# Substitutions in a minibinder against a bacterial nucleoside 2-deoxyribosyltransferase

Target sequence: MTVFFATSKRFYQEAEQIVNLIKNYGVIVYHPYFHLNPEAVDADPELKSRVTRQHFPEIDNSKIFYALLPKGYIGCSVTIELAYAYAKGKKIVVSEEPTEYAIRPMVLEVCNPKQFIARFKKT

Starting minibinder, 65 residues: QEPSPEEQQELAIELLILAAKKMLQNPDDDDEDEEARILLRMALEEFEEMGFDVSEVLAILKKIQ

Backbone model:
Amino acid sequence: MTVFFATSKRFYQEAEQIVNLIKNYGVIVYHPYFHLNPEAVDADPELKSRVTRQHFPEIDNSKIFYALLPKGYIGCSVTIELAYAYAKGKKIVVSEEPTEYAIRPMVLEVCNPKQFIARFKKT
Amino acid sequence: QEPSPEEQQELAIELLILAAKKMLQNPDDDDEDEEARILLRMALEEFEEMGFDVSEVLAILKKIQ
Repeated sequence: MTVFFATSKRFYQEAEQIVNLIKNYGVIVYHPYFHLNPEAVDADPELKSRVTRQHFPEIDNSKIFYALLPKGYIGCSVTIELAYAYAKGKKIVVSEEPTEYAIRPMVLEVCNPKQFIARFKKT
Repeated sequence: QEPSPEEQQELAIELLILAAKKMLQNPDDDDEDEEARILLRMALEEFEEMGFDVSEVLAILKKIQ
């Protein structure tokens, strides 16, 4: 199972906890660069560009696009990534109903973090 | 009741339009703006290659650049 994990930088602490748990169950996860020190990445335009350019190839390699949307919040980057994933026929799963009405028709499933983690414990 | 391929394309383009409008309206948001600009250019190239009509997104992008 291959997951593209997307969220806004303000939620990276929560996202890291979720990603670490599902990786322990053998899930292949592409995730935000919180493992590379996000402040250092953001301060280095060349590195930020290289990391960002990997997002679409990694979406291509995934089966599930999972978006962590606390309180339904979605930023510009995640909106664009979700649009790309949807156009490429990926399964769109979100942690909460998005506040943006335009996104809701694309969502296959609403699956909160506890439910999402539990899904992989049994595999 | 899955959307048709044409409906899927229209929905995906509407999200790019939404993201572009958000960037235009909130230029001071955070470092996510530069990432979003890179992603938007990449998405335009990919969508155009897929045959999508990207003209409205391109018009918005010119205002941002």

The site was a largely helical face of the enzyme. Binder helix 1 lay along target Thr79, Ala83, Tyr86 and Met106, while helix 2 covered target Thr52, Phe56, Ile80 and Tyr84. The binder's connecting loop sat near target Arg10.

All structures and binding outcomes here came from computation, and none was measured. Each design was built from and compared with the best so far, called the working design.

## Design 1

Gln8Arg, Leu18Lys and Phe52Tyr together outperformed the starting binder in silico, giving a new working design. On helix 1, Arg8 kept glutamine's contact with target Tyr86 and added a hydrogen bond to its backbone, a plausible but unisolated source of the gain. Lys18 touched target Ala102 where leucine had touched Glu100, and the loop's Tyr52 only grazed target Ala87.

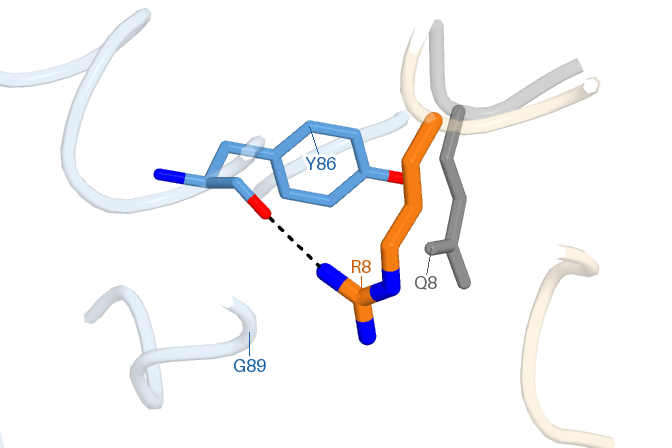
Gln8Arg beside target Tyr86 and Gly89, with the old side chain gray, the new one orange and target residues blue. Here and below, any dashes link polar atoms that lie close in one sampled model; a bond that most other predictions lack is treated as absent in the text.

## Design 2

Ile38Ala with Leu39Met was expected to reduce affinity and was dropped. On helix 2, alanine lost isoleucine's packing against target Ser49 and Thr52. Met39 retained target His55, Phe56, Ser77, Ile80 and Glu81, but also let go of Thr52. Thinner nonpolar cover over that threonine may have been the cost.

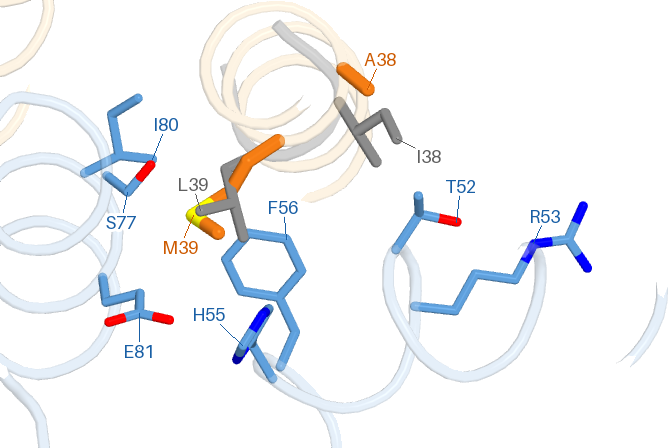
Leu39Met and Ile38Ala near target Thr52, His55, Phe56 and Ile80.

## Design 3

Ala19Leu, Glu35Ile and Phe47Ile underperformed in silico and were discarded. Leu19 added target Cys76 to alanine's contacts. Ile35 moved from target Ser77 to Lys48, removing an acid from beside target Glu81. Ile47, however, no longer reached target Tyr84 or Ala87, a loss that perhaps outweighed any relief of charge repulsion.

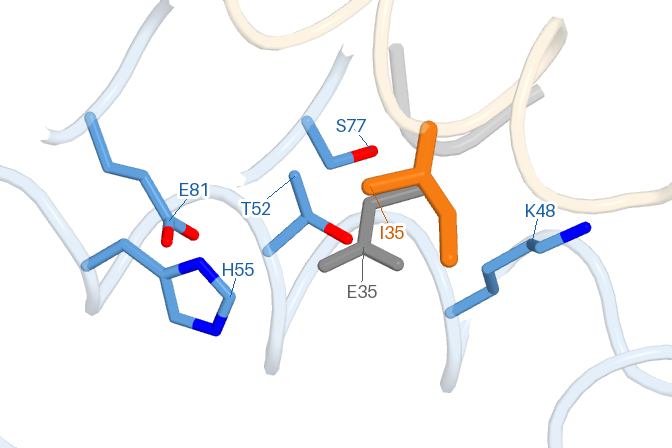
Glu35Ile near target Lys48, Ser77 and Glu81.

## Design 4

With Arg8Ser, Glu35Leu and Phe47Trp, expected affinity fell sharply, and the set was rejected. The original residues had touched target Tyr86, Ser77, and Tyr84 with Ala87, respectively. The variant could not be placed reliably on the target, so its contacts offered no explanation.

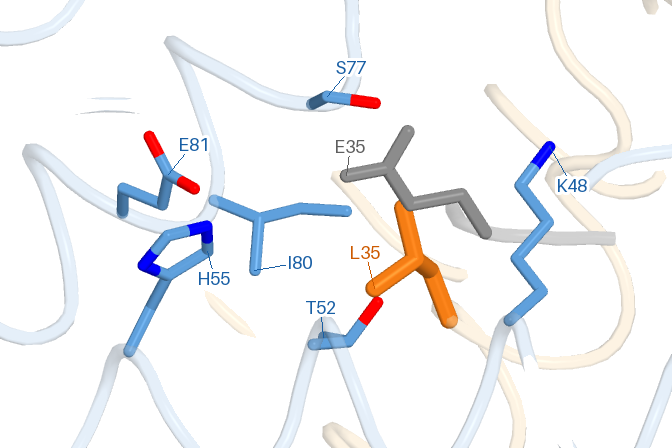
Glu35Leu with target Lys48, Ser77 and Glu81.

## Design 5

Arg37Ile, Met42Glu and Ala43Val performed about level with the working design in silico and were not kept. Binder position 37 had no stable contact either way, and Glu42 lay against target Arg53 and Phe56 as methionine had. Val43 extended from target Phe56 to Ile80 and Tyr84, suggesting room for a somewhat larger side chain, though without net benefit.

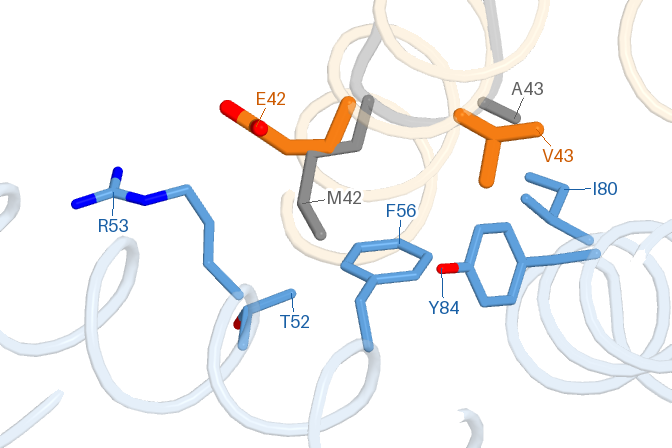
Met42Glu and Ala43Val near target Arg53, Phe56, Ile80 and Tyr84.

## Design 6

The pair Ala36Leu and Glu46Val was expected to reduce affinity, so the working design stood. Leu36 pressed against target Cys76 and Ser77, but alanine's backbone hydrogen bond to Ser77 disappeared, possibly because the bulkier residue prevented close approach. Val46 kept target Tyr84 and lost Phe56.

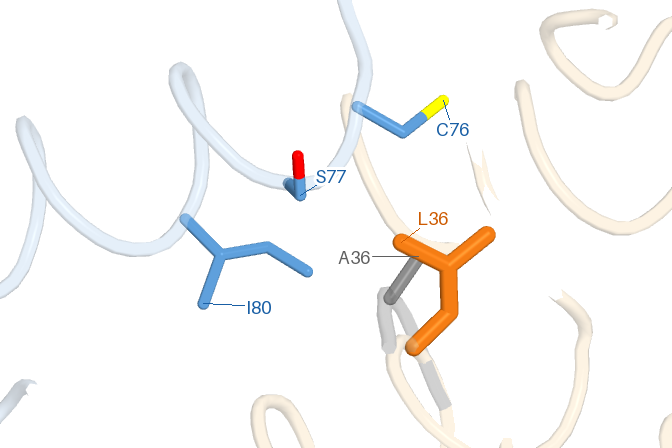
Ala36Leu beside target Cys76, Ser77 and Ile80.

## Design 7

Arg8Asn, Phe47Leu and Met50Glu underperformed in silico and were set aside. Asn8 preserved the bond to target Tyr86's backbone and added another to that residue, while Glu50 turned packing on target Lys88 into a salt bridge. Leu47 lost target Tyr84 and Ala87, hinting that polar gains could not replace the aromatic ring.

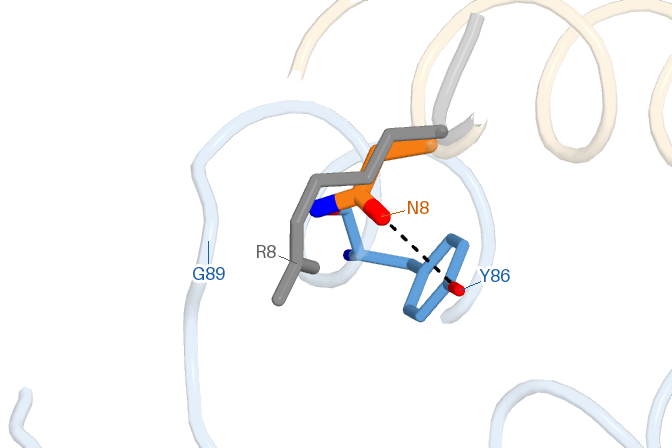
Arg8Asn beside target Tyr86 and Gly89.

## Design 8

Combining Arg8Ser, Lys18Glu and Leu39Trp was expected to reduce affinity greatly, and none was retained. Ser8 still touched target Tyr86 but lost the hydrogen bond, and Glu18 only brushed target Ala102. Trp39 kept most of leucine's partners except target Ser77. Its bulk may have disturbed helix 2, where binder Glu35 and Ile38 also lost contacts.

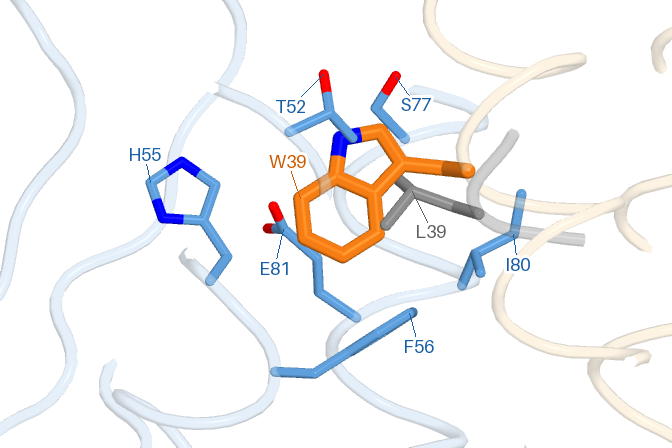
Leu39Trp among target Thr52, His55, Phe56, Ile80 and Glu81.

## Design 9

Leu11Val, Asp31Glu and Ala36Val underperformed badly in silico and were abandoned. Val11 kept target Tyr86 and exchanged Pro105 for Met106. In the loop, Glu31 reached target Gly75, Cys76 and the Ser77 backbone, whereas aspartate had only skimmed target Lys9. Val36 touched target Cys76 but lost the backbone bond to Ser77, again suggesting little room at this position.

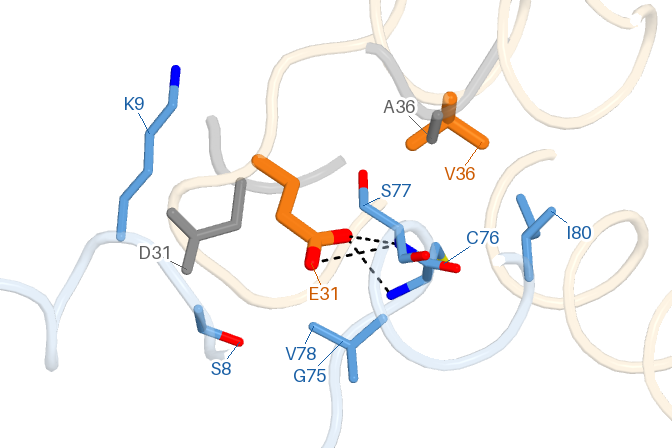
Asp31Glu and Ala36Val near target Lys9, Gly75, Cys76 and Ser77.

## Design 10

Asp30Trp, Glu32Leu and Ile38Leu lowered expected affinity and were not adopted. In the loop, Trp30 gained target Cys76 while Leu32 lost target Gly75. Leu38 added target Arg53 to isoleucine's contacts. Binder Ala36 lost its bond to target Ser77, which may have mattered more than the added packing.

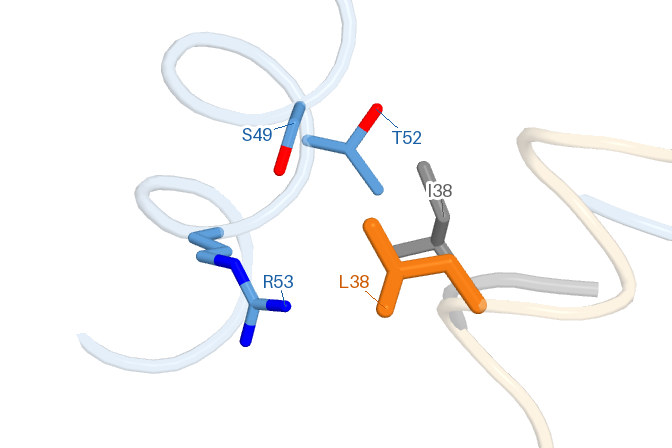
Ile38Leu beside target Ser49, Thr52 and Arg53.

## Design 11

Leu11Arg with Glu32Val was expected to enhance affinity, and this became the working design. Arg11 gave up leucine's contact with target Pro105 but hydrogen-bonded to Tyr86 while still lying against it, as its long chain and polar tip allow. Val32 left target Gly75 and scarcely met Cys76, while neighboring binder Asp31 gained Gly75 and a hydrogen bond to target Tyr73. Either region could have supplied the gain.

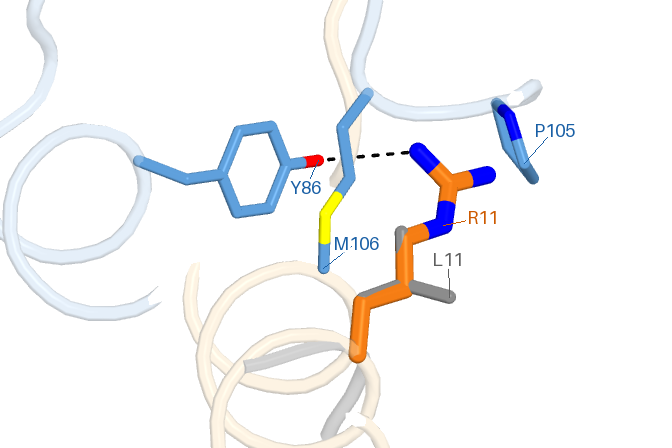
Leu11Arg near target Tyr86, Pro105 and Met106.

## Design 12

Glu14Met and Leu15Val left expected affinity essentially unchanged and were not carried forward. On helix 1, Met14 grazed target Ala102, where glutamate had made no lasting contact. Val15 swapped target Thr79 for Ala102 and kept Ala83, Ile103 and Met106, so this nonpolar patch seemed to tolerate a smaller residue.

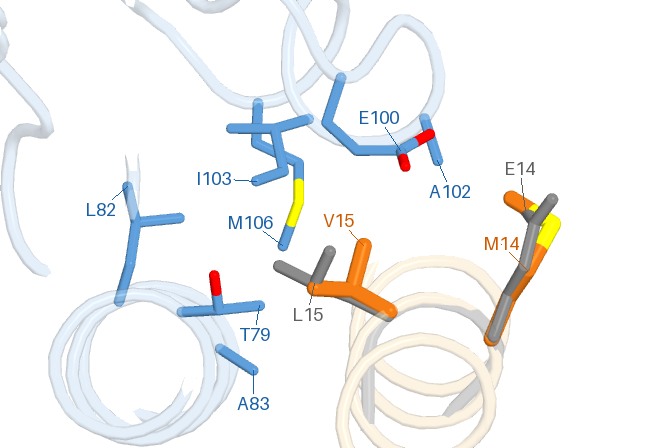
Leu15Val and Glu14Met near target Thr79, Ala83, Ala102, Ile103 and Met106.

## Design 13

Ile38Val, Leu39Met and Phe47Val underperformed by a wide margin in silico and were dropped. Val38 lost target Ser49, Met39 lost target Phe56, and Val47 lost target Ala83, Tyr84 and Ala87. Weakening several nonpolar contacts along helix 2 at once probably explained the large decline.

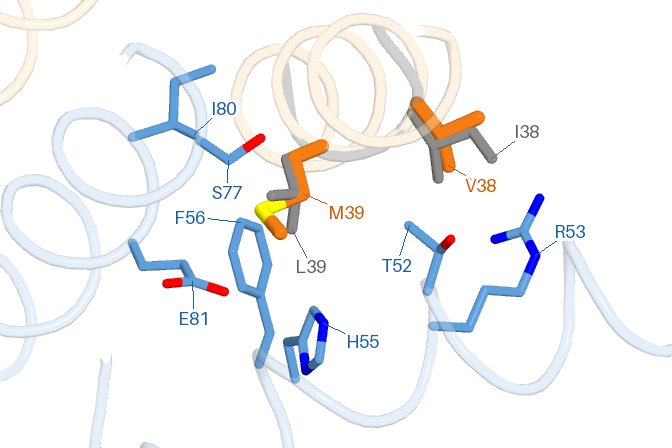
Leu39Met and Ile38Val near target Thr52, Phe56 and Ile80.

## Design 14

A large reduction in expected affinity followed Glu14Gly, Asp31Tyr and Met42Gln, which were rejected. The binder adopted a different pose. Tyr31 forfeited aspartate's salt bridge to target Arg10 and hydrogen bond to Tyr73, only brushing target Glu100, and Gln42 left target Arg53 and Phe56. Position 14 remained out of contact, although glycine may have destabilized helix 1.

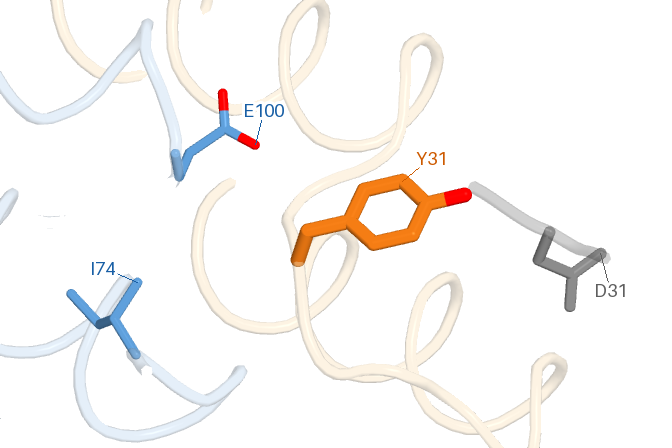
Asp31Tyr with target Ile74 and Glu100, the old binder laid onto the new pose.

## Design 15

Leu15Ile, Val32Tyr and Ala43Leu strongly underperformed in silico and were discarded. Ile15 gained target Ala102 but lost Thr79 and Ala83, and Tyr32 found no stable partner. Leu43 spread from target Phe56 to Ile80 and Tyr84, as valine had. Its greater bulk may have displaced binder Glu46 and Phe47, which both lost contacts.

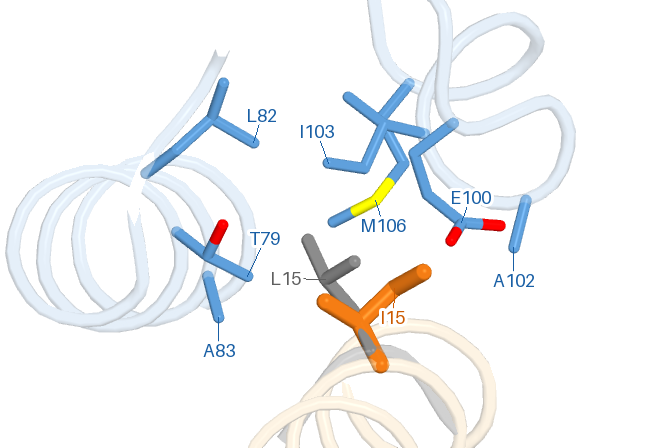
Leu15Ile near target Thr79, Ala83, Ala102 and Ile103.

## Design 16

Leu15Ile, Val32Leu and Glu34Asp were expected to reduce affinity, leaving the working design in place. This time Ile15 kept all of leucine's partners and added target Ala102. Leu32 lost valine's faint touch on target Cys76, Asp34 grazed target Lys48 as before, and binder Asp31 lost target Gly75. These small shifts did not clearly explain the outcome.

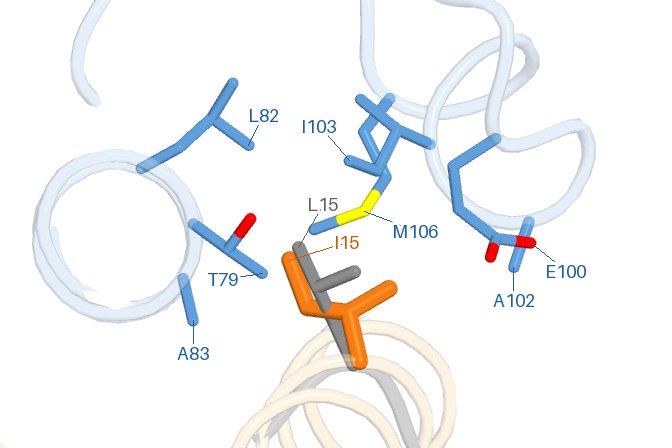
Leu15Ile with target Thr79, Ala83, Ala102 and Met106.

## Design 17

Leu16Arg with Glu34Gly underperformed severely in silico and was rejected. No trustworthy pose emerged. Leu16 had rested on target Ile80, whereas Glu34 had only skimmed target Lys48. A charge against nonpolar Ile80, or a flexible glycine in helix 2, could have been responsible.

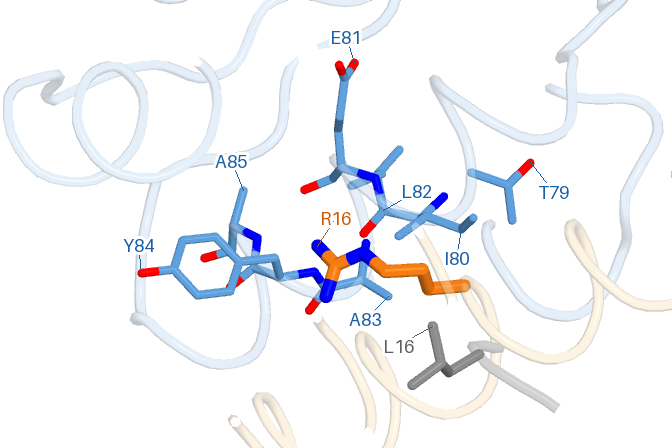
Leu16Arg near target Ile80, Ala83 and Tyr84, the variant laid onto the earlier design's pose.

## The resulting binder

Design 11 was the best overall, carrying Gln8Arg, Leu11Arg, Leu18Lys, Glu32Val and Phe52Tyr. It outperformed the starting binder in silico, and its interface was predicted with confidence.

Final sequence: QEPSPEERQERAIELLIKAAKKMLQNPDDDDVDEEARILLRMALEEFEEMGYDVSEVLAILKKIQ

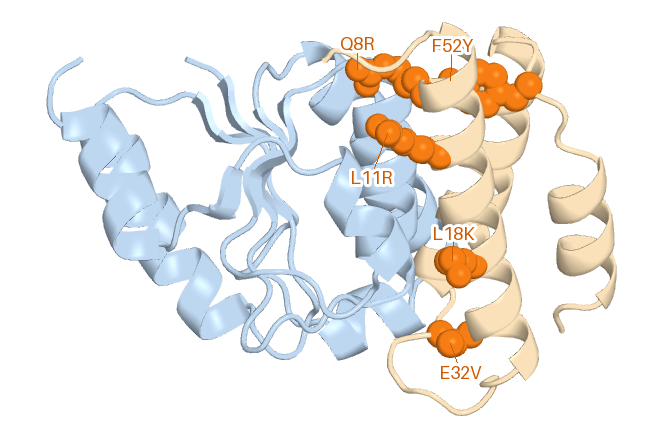
The final complex, with the target pale blue, the binder pale orange and side chains that differ from the start as orange spheres.

## What the predictions favored

Because substitutions always came in groups, these preferences were inferred. The predictions favored a nonpolar core: binder Leu15 or valine against target Ala83, Ile103 and Met106, Leu16 on target Ile80, Ile38 on target Thr52, and Leu39 between target Phe56 and Ile80. They also favored Phe47 against target Tyr84 and Ala87, which smaller aliphatic residues failed to reach.

Around that core, they favored hydrogen-bond donors at binder positions 8 and 11 facing target Tyr86, and Asp31 by target Arg10 and Tyr73. Small Ala36 appeared to suit the backbone bond to target Ser77.

The predictions disfavored sets that enlarged binder position 36, replaced Leu39 or Phe47, put leucine at 43 or a charge at 16, or introduced glycine into a helix. Extra contacts often failed to raise expected affinity when established ones were lost.